# Editing a nanobody against the Campylobacter Clp protease subunit

The target is the proteolytic subunit of the ATP-dependent Clp protease from Campylobacter, an enzyme that degrades proteins. The modelled site spans helices, loops and a short stretch of strand, mixing nonpolar patches with charged side chains and exposed backbone.

Target sequence: MANEISFHPNDIQTTLLADRNIFLYGEINQDICLATQKTLLYFDGIDDKSDINIYISGPGGSINDGLGLIDIMRTIKSRINVICVGQAASMSALIFLNGDRRYMMPNSQLMLHQPLGGASGQASNIELISKQILKLKARINNMISQNSALDLKRVESITDRDCYIDAQTALEYGLADDIIKPTKNRKTKNQIKRIANV

Starting nanobody (VHH) sequence: QVQLVESGGGLVQAGGSLRLSCAASGFTGSSYYMAWYRQAPGKQRELVAAIYSLGDTEYADFVKGRFTISRGNAKNTVYLQMNSLSVEDTAVYYCATAIRGRGGLFERYWGQGTQVTVSS

Predicted starting complex, target first:
Amino acid sequence: MANEISFHPNDIQTTLLADRNIFLYGEINQDICLATQKTLLYFDGIDDKSDINIYISGPGGSINDGLGLIDIMRTIKSRINVICVGQAASMSALIFLNGDRRYMMPNSQLMLHQPLGGASGQASNIELISKQILKLKARINNMISQNSALDLKRVESITDRDCYIDAQTALEYGLADDIIKPTKNRKTKNQIKRIANV
Amino acid sequence: QVQLVESGGGLVQAGGSLRLSCAASGFTGSSYYMAWYRQAPGKQRELVAAIYSLGDTEYADFVKGRFTISRGNAKNTVYLQMNSLSVEDTAVYYCATAIRGRGGLFERYWGQGTQVTVSS
Repeated sequence: MANEISFHPNDIQTTLLADRNIFLYGEINQDICLATQKTLLYFDGIDDKSDINIYISGPGGSINDGLGLIDIMRTIKSRINVICVGQAASMSALIFLNGDRRYMMPNSQLMLHQPLGGASGQASNIELISKQILKLKARINNMISQNSALDLKRVESITDRDCYIDAQTALEYGLADDIIKPTKNRKTKNQIKRIANV
Repeated sequence: QVQLVESGGGLVQAGGSLRLSCAASGFTGSSYYMAWYRQAPGKQRELVAAIYSLGDTEYADFVKGRFTISRGNAKNTVYLQMNSLSVEDTAVYYCATAIRGRGGLFERYWGQGTQVTVSS
């Protein structure tokens, strides 16, 4: 059960995948969401009792692609641990919030904001686009409230501008479930043994 | 079963004070959120004050520094100290909590309420 790691790039990726680790880093788009969805369905299909770990770091991106990934995350039977590394912003933060267990690295943060958008042209077109943006804003704020201790009015207030939330504050507001403790607070002997036994 | 029990309501003269208490039970650990809401007849229920898991607090604008929410020494107990009361503070006051459920969504629970009546 102790893994011995040698310097082979393919062995690292193979070992991480064997432990059901997914790295959702960078802009949320169709390609990364599709790859993640396929991997989640595959892991759930071969073993629906073991946890899946999603490490997430990124600026957000496509709302529809991100919401589609969230729907798949809620559909599978496997428990999903989402780990925020560095910063999870916008859609990346929303994906994090929808994990079954939501962990933050000690120096990580969430960034929440309302949807960005604009409209130009004829008055009827501006009105249509503005209504769509406001419906999306309400849907996102409702999702944040449902996945946190913050009531909807509090969410509306903090997301009116960019809101940066460190790990401790996220824990207080129920936006995260735990903060990962550094392993270097453990005995060095045990850590060295795990690395050497690859 | 989650249960919230309020106490401390009653009749008070304008300018007076009351202290409301709420004890929450039926769940493990401490709640992330405890709050007081109020509802006057014919009006919608509105937030009065909230306290989060690490002690951050939030107050409605109408409180104007008159009320203080705090956690008690007993697990999952919250108080609302209400000073400088006015007739407009007359309402049923409800204790509320938010607990993360098995589905990952936060579930919100309410007490039965305690009547506060402020006479002029």

Numbering is sequential along each chain and follows no antibody scheme. All structures and binding effects here are computed predictions, with no experimental measurement behind them.

In the starting design, the binder's CDR2 loop gathers around target Glu172, CDR1 rests on target Ala149 and Gly174, and CDR3 reaches from target Gln146 to Asp177. This design is the initial lead, and each candidate is built from the current lead and compared with it.

## Glu58 to Ile and Phe106 to Leu

With Glu58 changed to Ile and Phe106 to Leu, the candidate ranks far worse. In the lead, binder Glu58 forms a salt bridge with target Arg154, while Phe106 lies against target residues 146 to 149 and Gly174. Isoleucine cannot pair with a charge, and leucine lacks the broad aromatic face. Either loss could matter, but the candidate has no reliable pose to inspect.

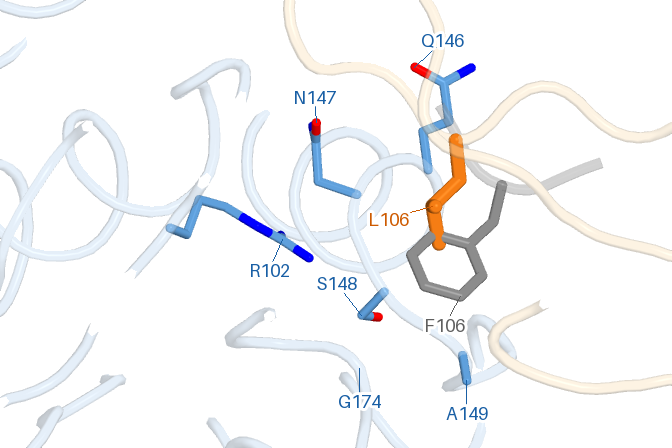
Phe106 to Leu, with the old side chain gray, the new one orange, and target residues including Gln146, Ala149 and Gly174 blue. Only one of the repeated predictions is pictured each time, with dashes for its possible hydrogen bonds; the text follows the consensus of the predictions, so the two can differ.

## Tyr52 to Ala and Leu105 to Tyr

Changing Tyr52 to Ala and Leu105 to Tyr sharply decreases predicted affinity. Binder Tyr52 covers target Leu150, Glu172 and Tyr173, and binder Leu105 leans on target Gln146. Alanine probably leaves a gap, while tyrosine adds bulk at position 105. The new complex is too uncertain to separate these effects.

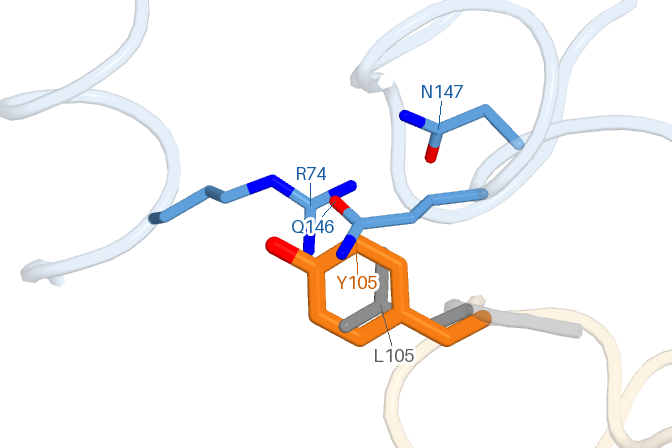
Leu105 to Tyr beside target Arg74, Gln146 and Asn147.

## Tyr32 to Trp and Leu105 to Gly

The candidate combining Tyr32 to Trp and Leu105 to Gly outperforms the lead in silico. In CDR1, Tyr32 packs only against target Gly174, whereas tryptophan's larger ring system also reaches Leu171 and Asp177. In CDR3, glycine gives up leucine's packing and only grazes target Gln146 and Asn147. CDR2 gains contacts too, including binder Tyr52 against target Ala149.

Wider aromatic coverage is a plausible cause, although this pair alone cannot assign credit. Both edits carry forward into the new lead.

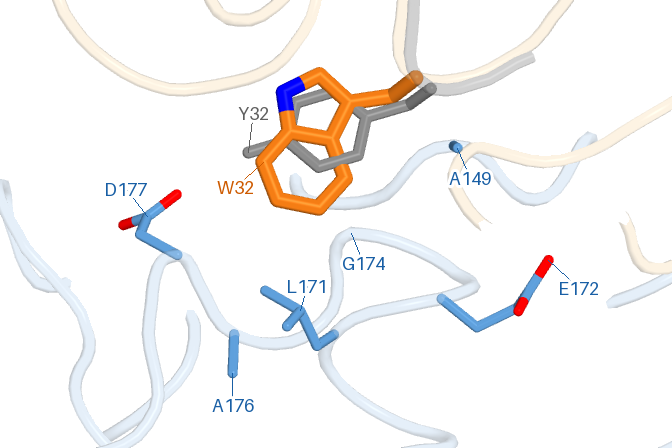
Tyr32 to Trp near target Leu171, Gly174 and Asp177.

## Ala98 to Val

Ala98 to Val is expected to hurt greatly. This CDR3 alanine just brushes target Ala149, and valine packs against it. Meanwhile, binder Tyr52 loses its contact with that same alanine, Ser53 its hydrogen bond to target Leu171, and Asp56 its packing on target Glu172. The branched side chain may crowd CDR2 out of position, so that a local gain costs more elsewhere. Ala98 stays.

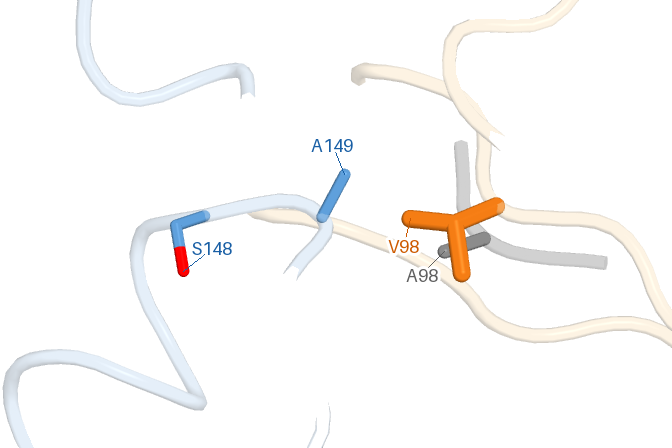
Ala98 to Val beside target Ser148 and Ala149.

## Leu54 to Ser and Arg100 to Val

Together, Leu54 to Ser and Arg100 to Val are far inferior by the score. Binder Leu54 rests on target Gln168 and Glu172. Binder Arg100 forms a salt bridge with target Asp177 and hydrogen bonds to the backbone of target Gly99 and Asp100. Serine offers less packing surface, and valine has neither arginine's reach nor its charge. Without a dependable pose, both remain possible causes.

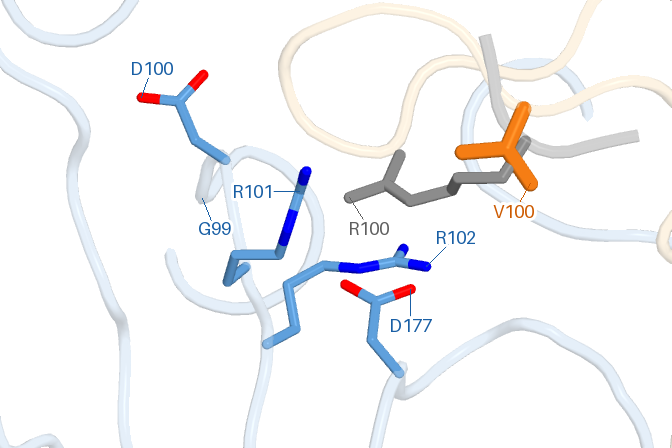
Arg100 to Val near target Gly99, Asp100, Arg102 and Asp177.

## Ser53 to Leu

With Ser53 changed to Leu, predicted affinity increases. The CDR2 serine hydrogen bonds to the backbone of target Leu171 and Glu172. Leucine instead packs against both helix residues, while its own backbone bonds to Glu172. Nonpolar contact appears to suit this spot better than a small hydroxyl group, even though binder framework residue Tyr37 loses its hydrogen bond to target Asp151. Leu53 joins Trp32 and Gly105 in the current lead.

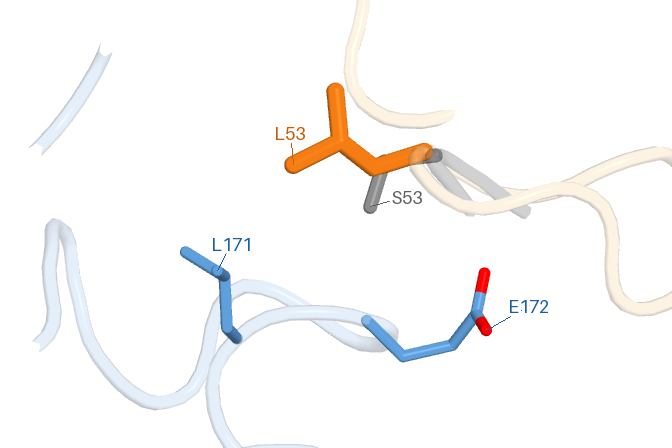
Ser53 to Leu beside target Leu171 and Glu172.

## Tyr33 to Met and Tyr52 to Asn

The candidate with Tyr33 to Met and Tyr52 to Asn badly underperforms in silico. In the lead, binder Tyr33 only skims target Ala149, but Tyr52 sits against target Ala149, Leu150, Glu172 and Tyr173 and hydrogen bonds to Arg154. Asparagine is probably too short to span that patch. The candidate cannot be placed reliably, and methionine may share the blame.

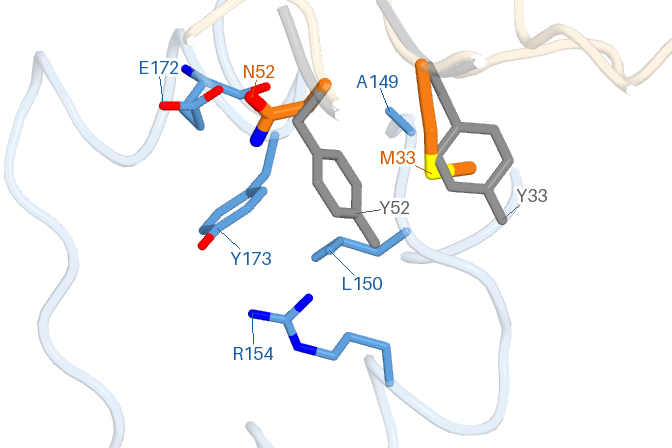
Tyr52 to Asn and Tyr33 to Met, laid onto the earlier design's pose near target Ala149, Arg154 and Tyr173.

## Arg100 to Ala and Phe106 to Ser

Pairing Arg100 to Ala with Phe106 to Ser ranks much worse. Alanine loses the salt bridge to target Asp177 and the bonds to target Gly99 and Asp100. Serine keeps the backbone bond to target Gln146 and adds a side-chain bond there, but gives up the ring's packing on target Asn147, Ser148, Ala149 and Gly174. The added bond seems poor compensation for shrinking both CDR3 side chains.

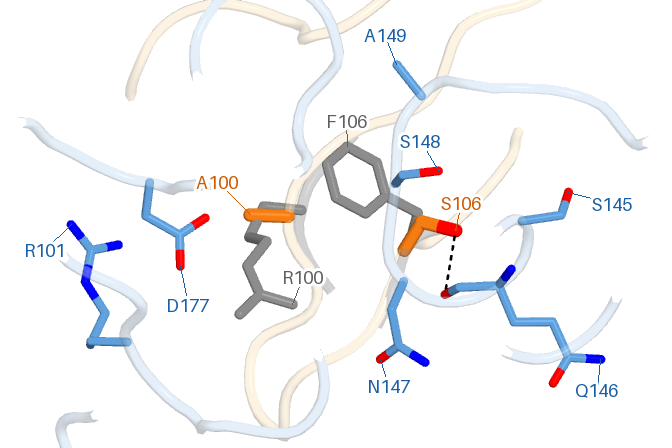
Phe106 to Ser and Arg100 to Ala near target Gln146, Ala149 and Asp177.

## Tyr52 to Val

Tyr52 to Val causes a large decrease in predicted affinity. No trustworthy pose emerges, but this single edit isolates the position. Valine is nonpolar, yet it lacks both the ring that stretches from target Ala149 to Tyr173 and the hydroxyl that can bond to target Arg154. Hydrophobicity alone appears insufficient, which also fits the alanine and asparagine candidates.

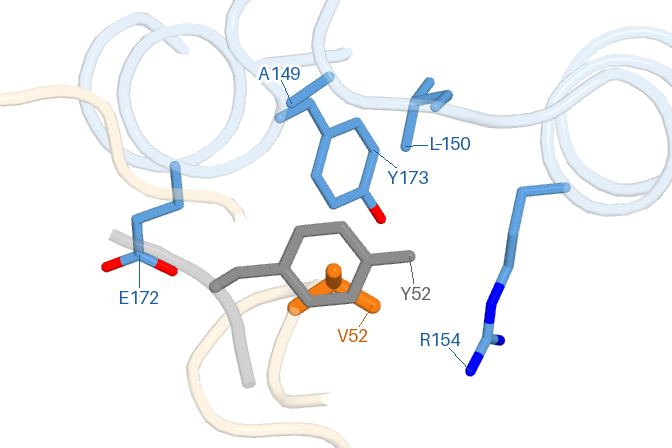
Tyr52 to Val among target Ala149, Leu150, Arg154, Glu172 and Tyr173.

## Glu58 to Asp and Arg108 to Leu

Glu58 to Asp with Arg108 to Leu is expected to hurt severely. Aspartate keeps the charge that pairs with target Arg154 but has a shorter reach. Leucine's side chain cannot replace the hydrogen bonds from binder Arg108 to the backbone of target Ser145, Ser148 and Leu150. The candidate's placement is uncertain, and neither edit can be singled out.

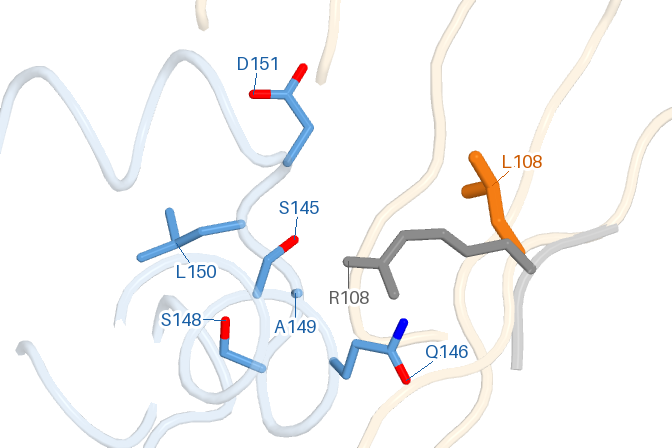
Arg108 to Leu, laid onto the earlier design's pose near target Ser145, Ser148 and Leu150.

## Tyr52 to Asn and Arg108 to Thr

Changing Tyr52 to Asn and Arg108 to Thr gives a candidate far inferior by the score. It removes the CDR2 ring beside target Leu150 and Tyr173, along with the long CDR3 donor that reaches the target backbone around Ser148. Both replacements can form hydrogen bonds, but probably not across the same distances. No reliable pose is available to confirm this.

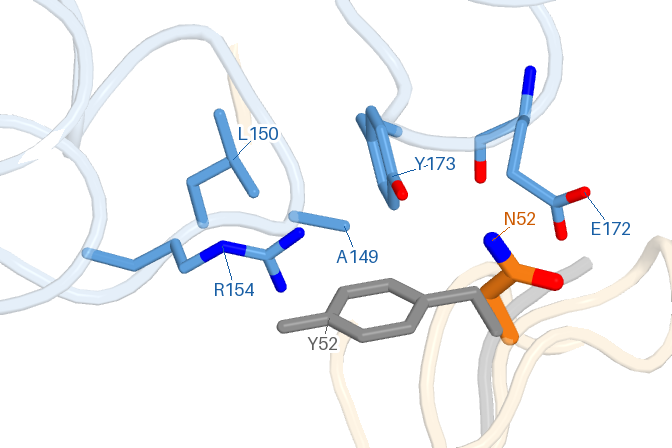
Tyr52 to Asn, laid onto the earlier design's pose near target Leu150, Arg154 and Tyr173.

## Trp32 to Tyr

Trp32 to Tyr ranks worse. In the current lead, tryptophan lies against target Ala149, Gly174 and Asp177 and hydrogen bonds to the backbone of Leu171. Tyrosine retains only the Gly174 contact. Because binder Gly105 is unchanged, this reversal isolates a predicted benefit of tryptophan, plausibly from its larger surface and ring NH. Trp32 stays.

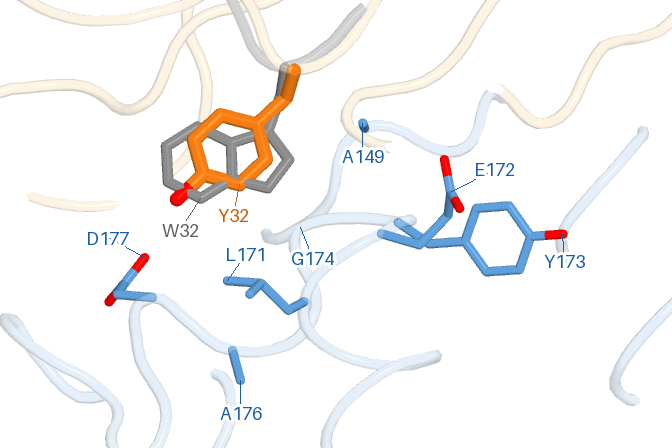
Trp32 to Tyr near target Ala149, Leu171, Gly174 and Asp177.

## Ser30 to Arg and Tyr33 to Gln

Ser30 to Arg and Tyr33 to Gln leave predicted affinity about the same. These CDR1 positions have little target contact in the lead. Arginine now hydrogen bonds to the backbone of target Asp177, and glutamine to that of Ala149. However, binder Trp32 loses its packing on target Ala149, Tyr52 its bond to target Arg154, and Arg108 its bond to target Ser145. Gains and losses may cancel, and neither edit is kept.

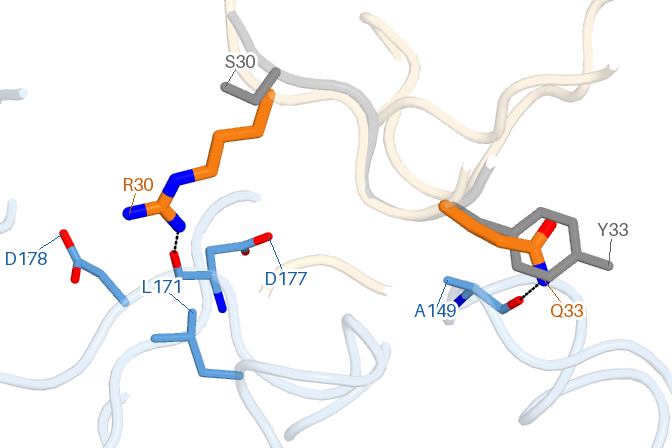
Ser30 to Arg and Tyr33 to Gln near target Ala149, Leu171 and Asp177.

## Trp32 to Ile

The Trp32 to Ile candidate underperforms by a wide margin in silico. Isoleucine only grazes target Ala149, Glu172 and Gly174, and its side chain has no donor for the backbone of target Leu171. Binder Leu53 also loses its backbone bond to target Glu172. New contacts elsewhere, such as binder Tyr33 on target Ala149, apparently cannot replace a broad, flat ring.

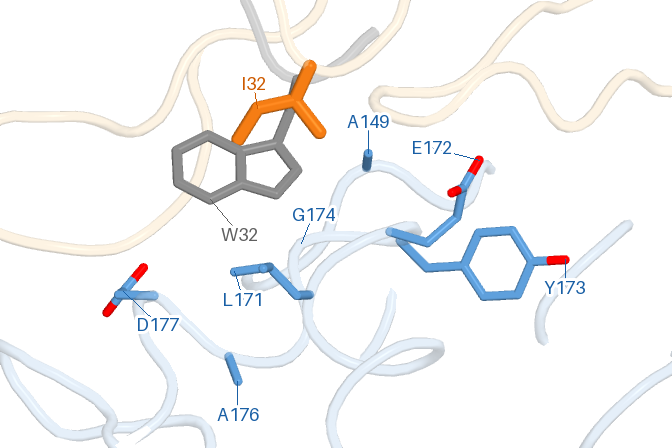
Trp32 to Ile near target Ala149, Leu171, Glu172 and Gly174.

## Arg102 to Gly

Changing the binder's Arg102 to Gly leaves the ranking essentially unchanged. Neither residue makes a lasting target contact from this CDR3 position, which probably explains why so large a chemical change is tolerated. The current lead keeps its arginine.

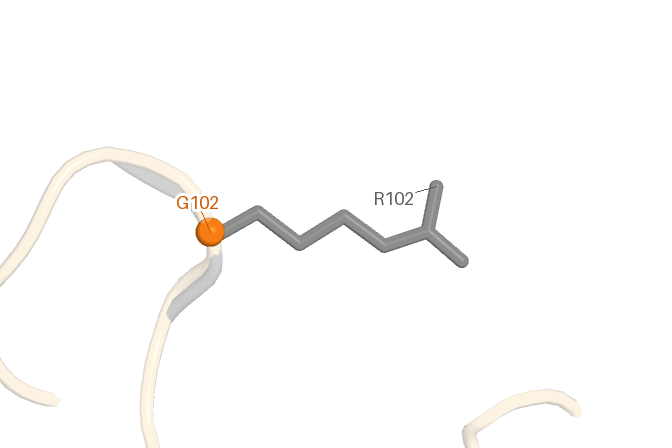
Binder Arg102 to Gly, with no target residue close enough to be drawn.

## Trp32 to Ile and Gly105 to Glu

With Trp32 changed to Ile and Gly105 to Glu, predicted affinity decreases steeply. Glutamate gains a salt bridge to target Arg74 and rests on Gln146. Isoleucine packs against target Ala149 and Gly174 but lacks tryptophan's contacts with Leu171 and Asp177, and binder Tyr52 loses its bond to target Arg154. Since isoleucine alone also ranks far worse, the glutamate need not be harmful, but it does not rescue the candidate.

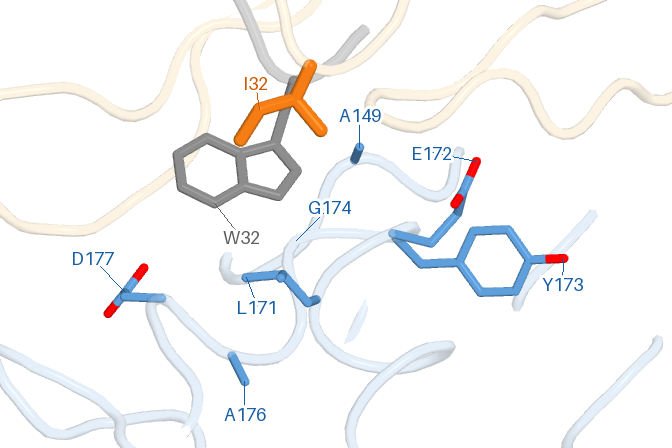
Trp32 to Ile near target Ala149, Leu171, Gly174 and Asp177.

## Leu53 to Thr

Leu53 to Thr is inferior by the score. Threonine still meets target Glu172 but loses the backbone bond to it and the packing against target Leu171. Together with the serine comparison, this suggests that the helix surface prefers a longer nonpolar side chain to a small polar one. Leu53 stays.

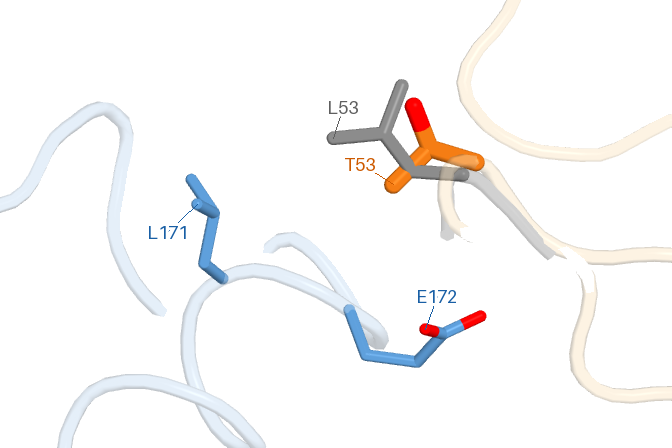
Leu53 to Thr beside target Leu171 and Glu172.

## The design and what the target wants

The best design carries Tyr32 to Trp, Ser53 to Leu and Leu105 to Gly. It ranks far better than the start, and its interface is predicted with confidence.

Final sequence: QVQLVESGGGLVQAGGSLRLSCAASGFTGSSWYMAWYRQAPGKQRELVAAIYLLGDTEYADFVKGRFTISRGNAKNTVYLQMNSLSVEDTAVYYCATAIRGRGGGFERYWGQGTQVTVSS

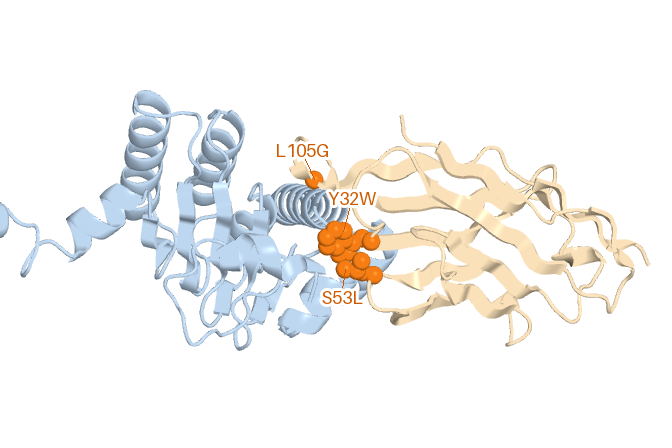
The whole final complex, with the target pale blue, the binder pale orange, and the side chains that differ from the start as orange spheres.

The predictions favor large aromatic side chains that can also hydrogen bond: Trp32 over target Ala149, Gly174 and Asp177, and Tyr52 between target Leu150 and Tyr173. They also favor nonpolar Leu53 against target Leu171, within a CDR2 loop whose backbone holds target Glu172, and a small alanine at binder position 98. Single edits support each of these preferences.

Paired edits suggest, less directly, keeping binder Glu58 and Arg100 for their salt bridges to target Arg154 and Asp177, binder Arg108 for its bonds to the target backbone, and binder Leu54 and Phe106 for packing. Binder positions 30, 33 and 102 appear more tolerant, and the separate effect of Gly105 is unresolved.

The predictions argue against shrinking the aromatic residues at 32 and 52, putting a small polar residue at 53, adding bulk at 98, or trading established packing for an isolated polar contact.